# Substitutions in a minibinder against ribosomal protein bL17

We begin with a 90-residue minibinder that lays its second and third helices against bL17, a protein of the large ribosomal subunit.

The target sequence: MSYRKLGRTSSQRKAMLRDITTDLIINERIVTTEARAKEVRSTVEKMITLGKRGDLHARRQAATFVRNEVASVREEDESIVVESALQKLFNDLGPRFAERQGGYTRILKTEPRRGDAAPMVVIEFVK

The starting design: SFPGRVRRELREFARAADEFRRELERVEGMGDTGEGRRKKKKLRKRILKELRKLLALWEEMKKSPEVSSEDFREARKIAQRLVDLIRRAQ

Co-folded model of the target and the binder:
Amino acid sequence: MSYRKLGRTSSQRKAMLRDITTDLIINERIVTTEARAKEVRSTVEKMITLGKRGDLHARRQAATFVRNEVASVREEDESIVVESALQKLFNDLGPRFAERQGGYTRILKTEPRRGDAAPMVVIEFVK
Amino acid sequence: SFPGRVRRELREFARAADEFRRELERVEGMGDTGEGRRKKKKLRKRILKELRKLLALWEEMKKSPEVSSEDFREARKIAQRLVDLIRRAQ
Repeated sequence: MSYRKLGRTSSQRKAMLRDITTDLIINERIVTTEARAKEVRSTVEKMITLGKRGDLHARRQAATFVRNEVASVREEDESIVVESALQKLFNDLGPRFAERQGGYTRILKTEPRRGDAAPMVVIEFVK
Repeated sequence: SFPGRVRRELREFARAADEFRRELERVEGMGDTGEGRRKKKKLRKRILKELRKLLALWEEMKKSPEVSSEDFREARKIAQRLVDLIRRAQ
């Protein structure tokens, strides 16, 4: 029988995708399984498209998916400046890809470490 | 290995954050006194120095394909804890 009868599989999968998508926004490169990388590609590219729009509606829509996580910390004039993942999406990634129409990520195979583990890949933003 | 070094250093940063939190609580317990304010200022500087080391490690981690998502999340969590302590120590 399908896991969907328990409801937990769909909710747990969505939570995982939010986490991994947020991680990719923050780090711009993550290692994961090939299956997860393909799913994360779909969600993160949707988020980048929202970042390119940049309007209030796009920000609200992205905020429902992207976690409220720290993306960077820096010092400015004896103050600490914290940038969130959402701020990074709209202030950096959106503008960075303004001239590109899709295809914001690439998936690169890594060398297998052990034969009994799922194949791992790198997903990262293109140049 | 680099991932092993990262995990070890993150554990050390987490322990340092716990120690800083306890030390800040002791300083806060001294009340609003000249000695308390001086100790708080010195503690804030020590926490900031530790945060700088963690941020350097975080930048190093970004350059490595070997670092796990779990380790990145731990680094971010510790960084937020240190930032919170610095702001509390003002």

From helix 2, the binder's Leu48 and Arg52 meet target Glu75, while Leu55 and Trp58 rest on small hydrophobic side chains. Helix 3 runs from the target's Asp23 and Asn27 across to its Ile80. Every structure and binding effect we will discuss is computed, and none is measured in a laboratory. Each variant is compared with the parent, the best design so far.

## Leucine in place of Val83

Binder Val83, on helix 3, nestles against the target's Val73 and Ile80. With leucine, predicted binding is reduced. The calculation cannot place the binder reliably, so we can only suspect that the longer side chain crowds this patch.

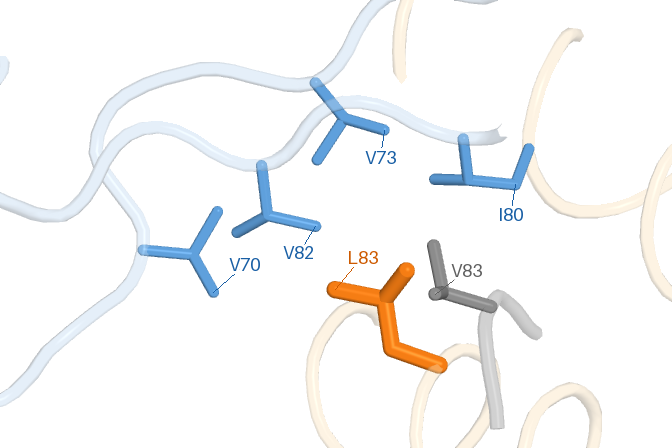
Leucine (orange) in place of Val83 (gray), with target Val70, Val73, Ile80 and Val82 in blue. These views use one predicted model apiece and draw its polar contacts as dashes; a bond that most other predictions lack is treated as absent in the text.

## Aspartate in place of Glu66

Glu66 sits in a binder loop and makes no lasting contact with the target. Shortening it leaves predicted binding essentially unchanged, and the parent stays. Binder Leu48 picks up target Ile80, but aspartate is as unengaged as glutamate, which probably explains the tolerance.

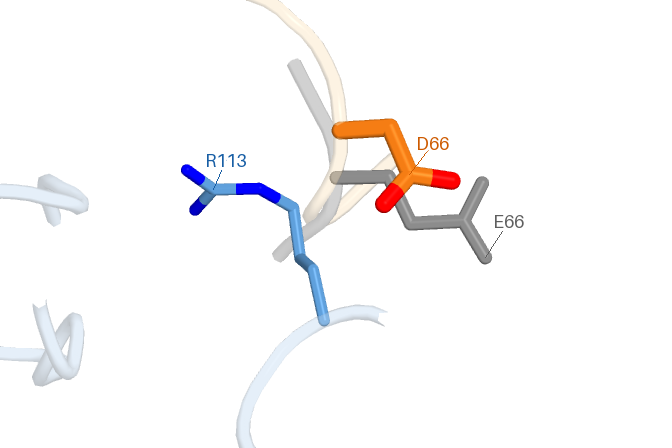
Aspartate in place of Glu66, with target Arg113.

## Histidine in place of Arg76

On helix 3, Arg76 forms salt bridges with the target's Asp23 and Glu69 and leans on its Ile26. The histidine variant ranks worse. The ring contacts target Glu69 and Val70, hydrogen bonding to the former and to the backbone of the latter. Both salt bridges are gone, however, and a short, mostly neutral residue seems a poor match for two acids.

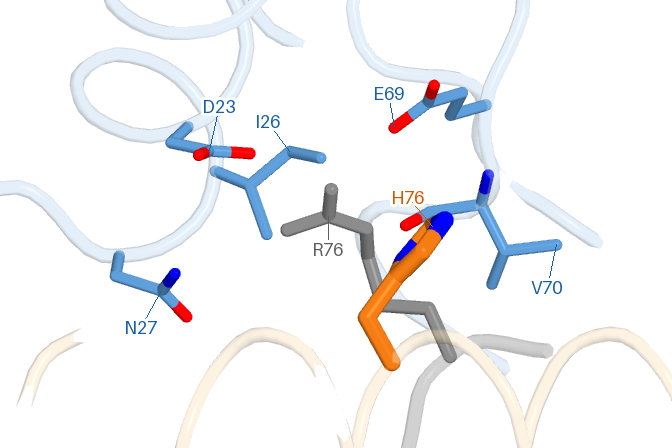
Histidine in place of Arg76, with target Asp23, Ile26, Glu69 and Val70.

## Lysine in place of Arg76

What about lysine, which offers those acids the same charge as arginine? Predicted affinity falls. Both salt bridges survive, but the contact with target Ile26 goes, and farther along, binder Arg87 loses its hydrogen bond to the backbone of target Ile80. Arginine's reach and shape apparently matter alongside its charge.

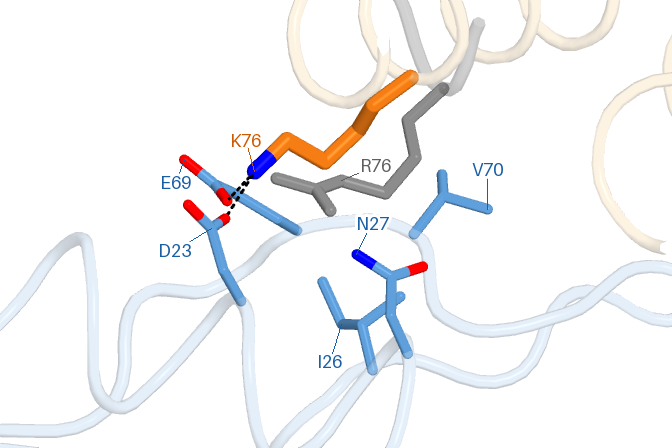
Lysine in place of Arg76, with target Asp23, Ile26 and Glu69.

## Lysine in place of Leu55

Now we cross to helix 2, where Leu55 covers target Val73. Lysine is strongly disfavored by the calculation. No dependable arrangement of the complex emerges, plausibly because burying a charge against valine is costly.

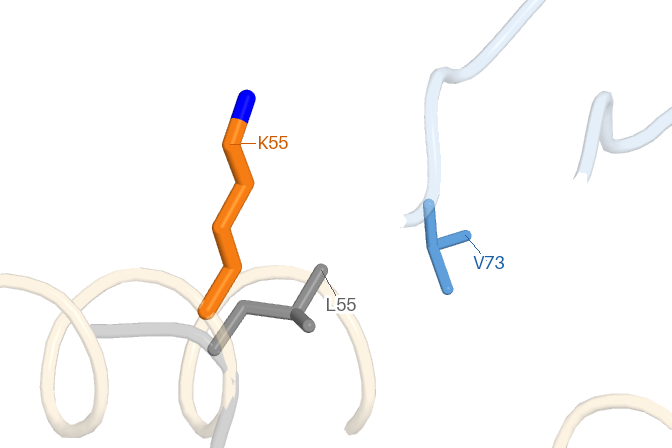
Lysine in place of Leu55, with target Val73.

## Tyrosine in place of Leu55

Tyrosine puts an aromatic ring where that leucine meets target Val73. The predicted effect is negative. The ring lies against target Ser72 instead, and on Val73 the binder's Leu51 takes over from its Val83. Leucine probably fits this hydrophobic spot better than a bulkier, more polar residue does.

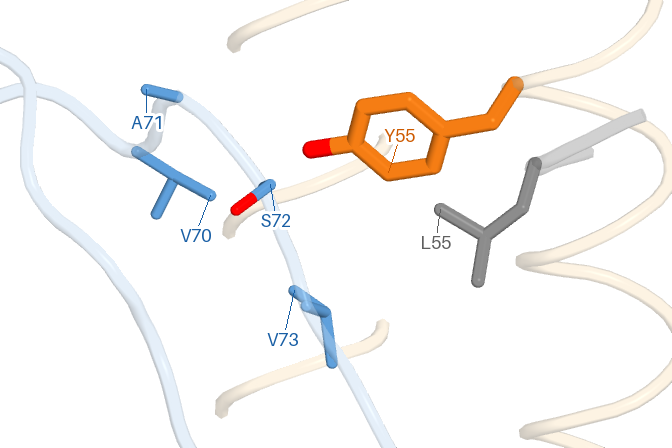
Tyrosine in place of Leu55, with target Ser72 and Val73.

## Asparagine in place of Trp58

One turn along helix 2, Trp58 rests on target Ala71. Asparagine reduces predicted binding. It only grazes target Asn27, and helix 3 loses contacts at Val83 and Arg87, suggesting that this side chain is too small to span the gap.

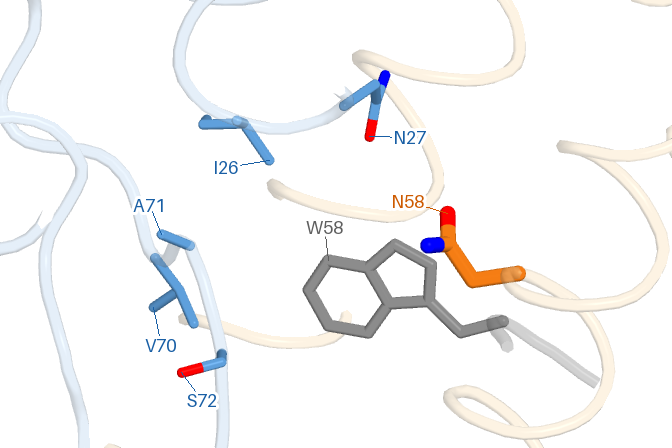
Asparagine in place of Trp58, with target Asn27, Val70 and Ala71.

## Phenylalanine in place of Lys63

Lys63, late in helix 2, just brushes target Arg29. The calculation disfavors phenylalanine here. The ring finds no stable partner, and binder Arg87 loses its hydrogen bond to the target backbone. The local contacts do not explain this result.

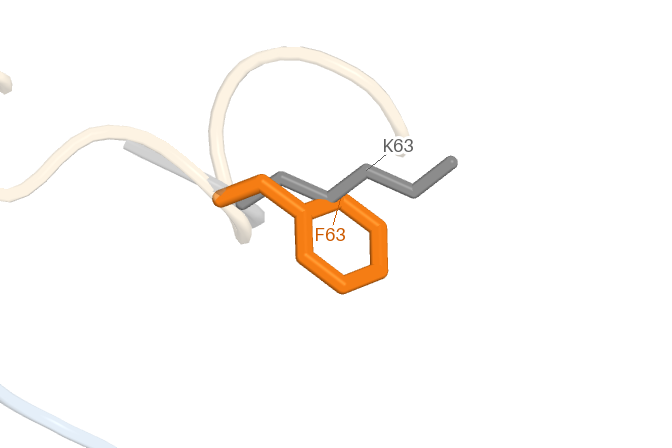
Phenylalanine in place of Lys63, with the old binder laid onto the new pose and no target residue near enough to draw.

## Proline in place of Arg73

Back on helix 3, Arg73 makes a salt bridge with target Asp23. With proline, predicted binding is about the same, so we keep the parent. Proline hardly reaches Asp23, but new hydrogen bonds join binder Trp58 to target Asn27 and binder Ser69 to the backbone of target Val31. These may offset the loss, or the salt bridge may contribute little.

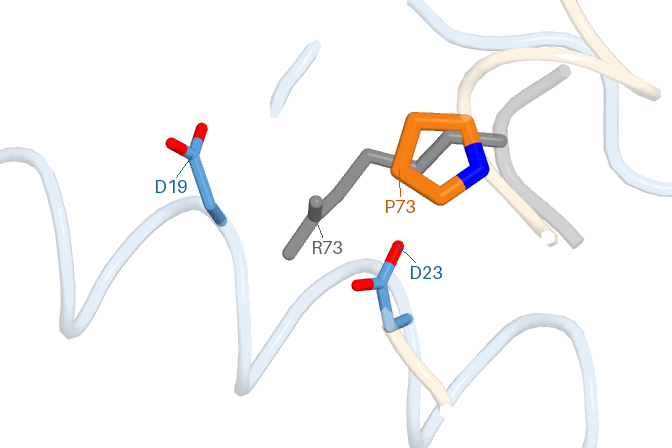
Proline in place of Arg73, with target Asp19 and Asp23.

## Glutamate in place of Arg73

Glutamate reverses the charge that pairs with target Asp23. Predicted affinity falls sharply, and the binder's position becomes uncertain. Since proline is tolerated, the missing salt bridge is unlikely to be the whole cause. Repulsion from the target's Asp23 and nearby Asp19 is the likelier one.

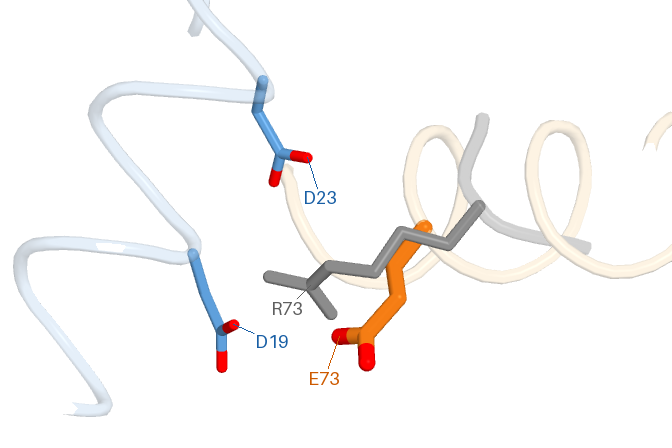
Glutamate in place of Arg73, with target Asp19 and Asp23.

## Valine in place of Leu51

Leu51, on helix 2, lightly touches the target's Val73 and Ile80. The valine variant ranks worse. It skims only Val73, and Ile80 loses contact with binder Val83 and Arg87 while gaining Leu48. Perhaps leucine supports the packing of its neighbours in a way the shorter valine cannot.

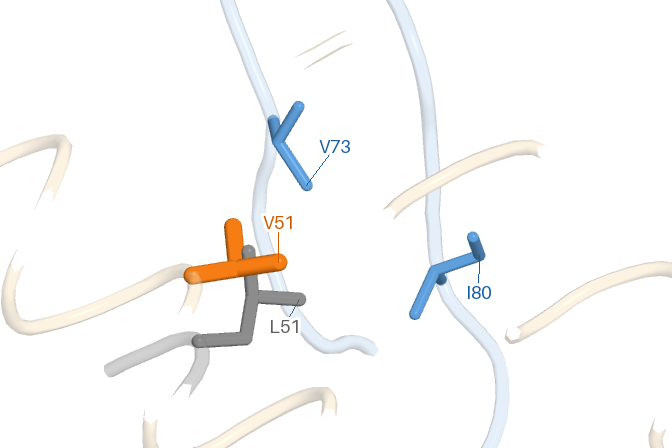
Valine in place of Leu51, with target Val73 and Ile80.

## Leucine in place of Ser69

Ser69, early in helix 3, makes only glancing contact with target Asp23. Leucine greatly improves predicted binding, and this variant becomes the parent. The new side chain settles against the target's Asp23 and Ile30, probably burying nonpolar surface that serine is too small to cover.

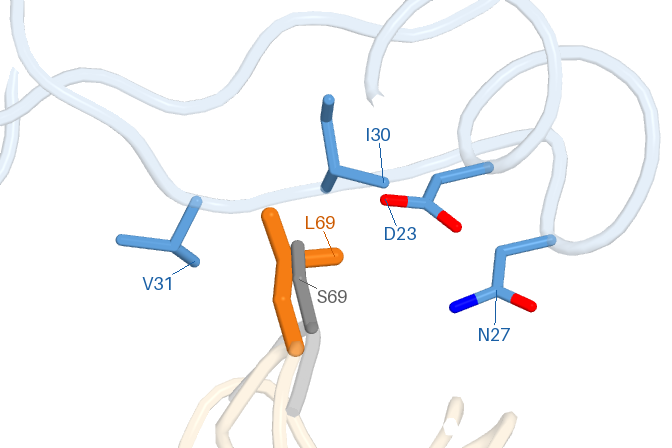
Leucine in place of Ser69, with target Asp23, Asn27, Ile30 and Val31.

## Isoleucine in place of Arg76

Carrying Leu69 forward, we return to Arg76, which still bridges target Asp23 and Glu69 beside Ile26. Isoleucine has a strongly negative predicted effect. It touches Ile26 and Glu69 but forms no salt bridge, the binder shifts, and its Trp58 leaves target Val70. Hydrophobic contact alone seems unable to replace the charge pairing.

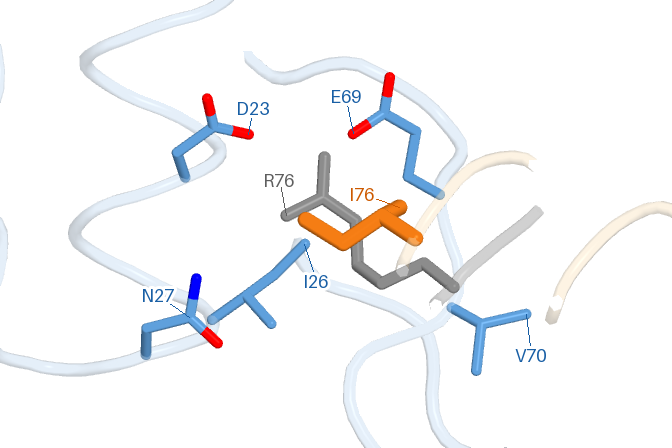
Isoleucine in place of Arg76, with target Asp23, Ile26 and Glu69.

## Proline in place of Leu69

The parent's Leu69 lies against target Asp23 and Ile30. With proline there, the design ranks far worse. Only faint contacts with target Asp23 and Val31 remain, which supports the idea that reaching Ile30 matters. Proline may also disturb the helix.

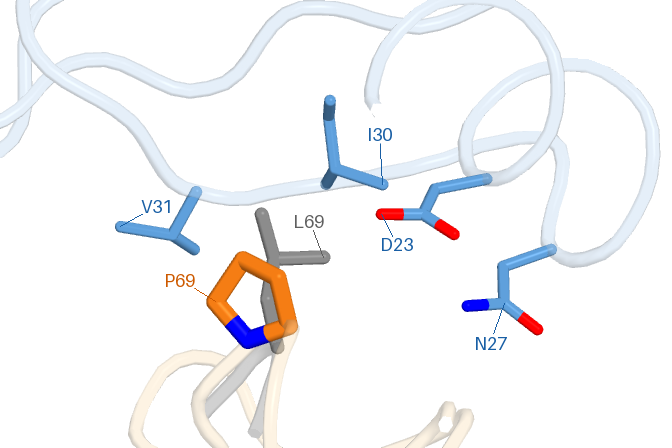
Proline in place of Leu69, with target Asp23, Ile30 and Val31.

## Tyrosine in place of Trp58

In the current parent, Trp58 sits on the target's Val70 and Ala71. Predicted affinity rises with tyrosine, and we carry it forward. Its ring lies against target Asn27 and it hydrogen bonds to that residue, although binder Val83 loses target Val73. Given the asparagine result, the likely advantage is an aromatic ring with enough reach and a well-placed polar tip.

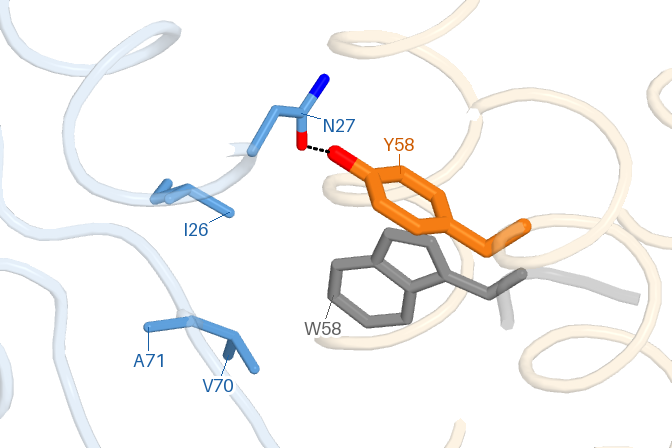
Tyrosine in place of Trp58, with target Asn27, Val70 and Ala71.

## Tryptophan in place of Arg76

With Tyr58 and Leu69 in the parent, Arg76 keeps its contacts with target Asp23, Glu69 and Ile26. Tryptophan greatly reduces predicted binding. The calculation gives no trustworthy placement, presumably because a bulky neutral ring cannot satisfy the two acids.

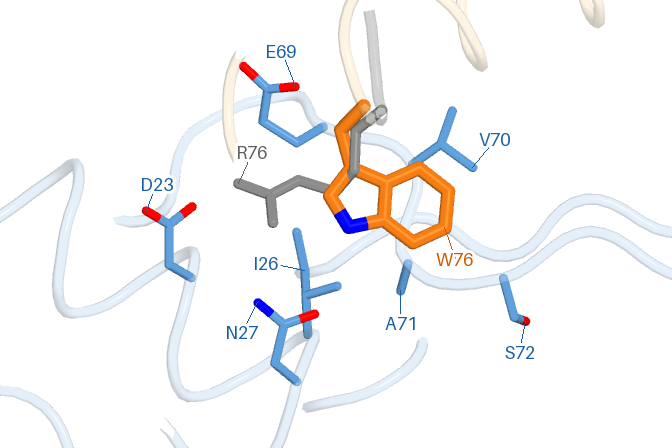
Tryptophan in place of Arg76, with target Asp23, Ile26 and Glu69.

## Tyrosine in place of Trp58 with leucine in place of Ser69

The best design overall carries these two substitutions. It ranks far better than the start, and its interface is predicted with confidence.

Its sequence: SFPGRVRRELREFARAADEFRRELERVEGMGDTGEGRRKKKKLRKRILKELRKLLALYEEMKKSPEVSLEDFREARKIAQRLVDLIRRAQ

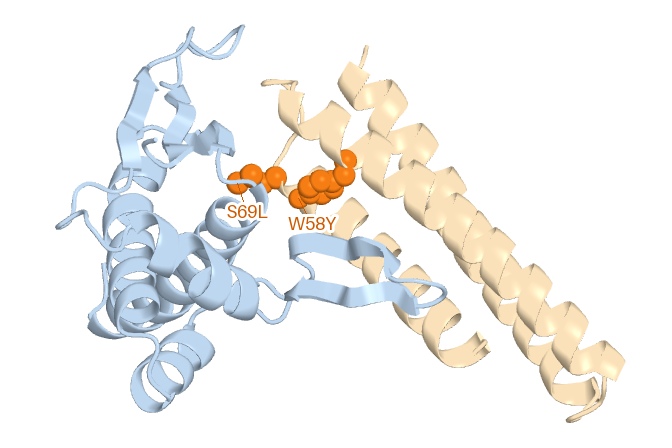
The final complex, with the target pale blue, the binder pale orange, and binder Tyr58 and Leu69 as orange spheres.

So what does this target want? Around its Asp23 and Asn27, the predictions favor leucine at binder position 69, which in the final complex contacts target Ile20, Asp23 and Ile30, and tyrosine at 58, which engages Asn27. At 76 they favor arginine over every alternative tried, even lysine, as it pairs with target Asp23 and Glu69 while touching Ile26.

Along the target's hydrophobic strands, at Val73, Ile80 and Val82, they favor aliphatic side chains of particular sizes: leucine at binder positions 51 and 55, and valine at 83. The binder's Leu48, Arg52, Phe72, Gln80 and Ile86 also line the interface, but no variant tests them.

The predictions argue against an acid at binder position 73, lysine or tyrosine at 55, a short polar residue at 58, phenylalanine at 63 and proline at 69.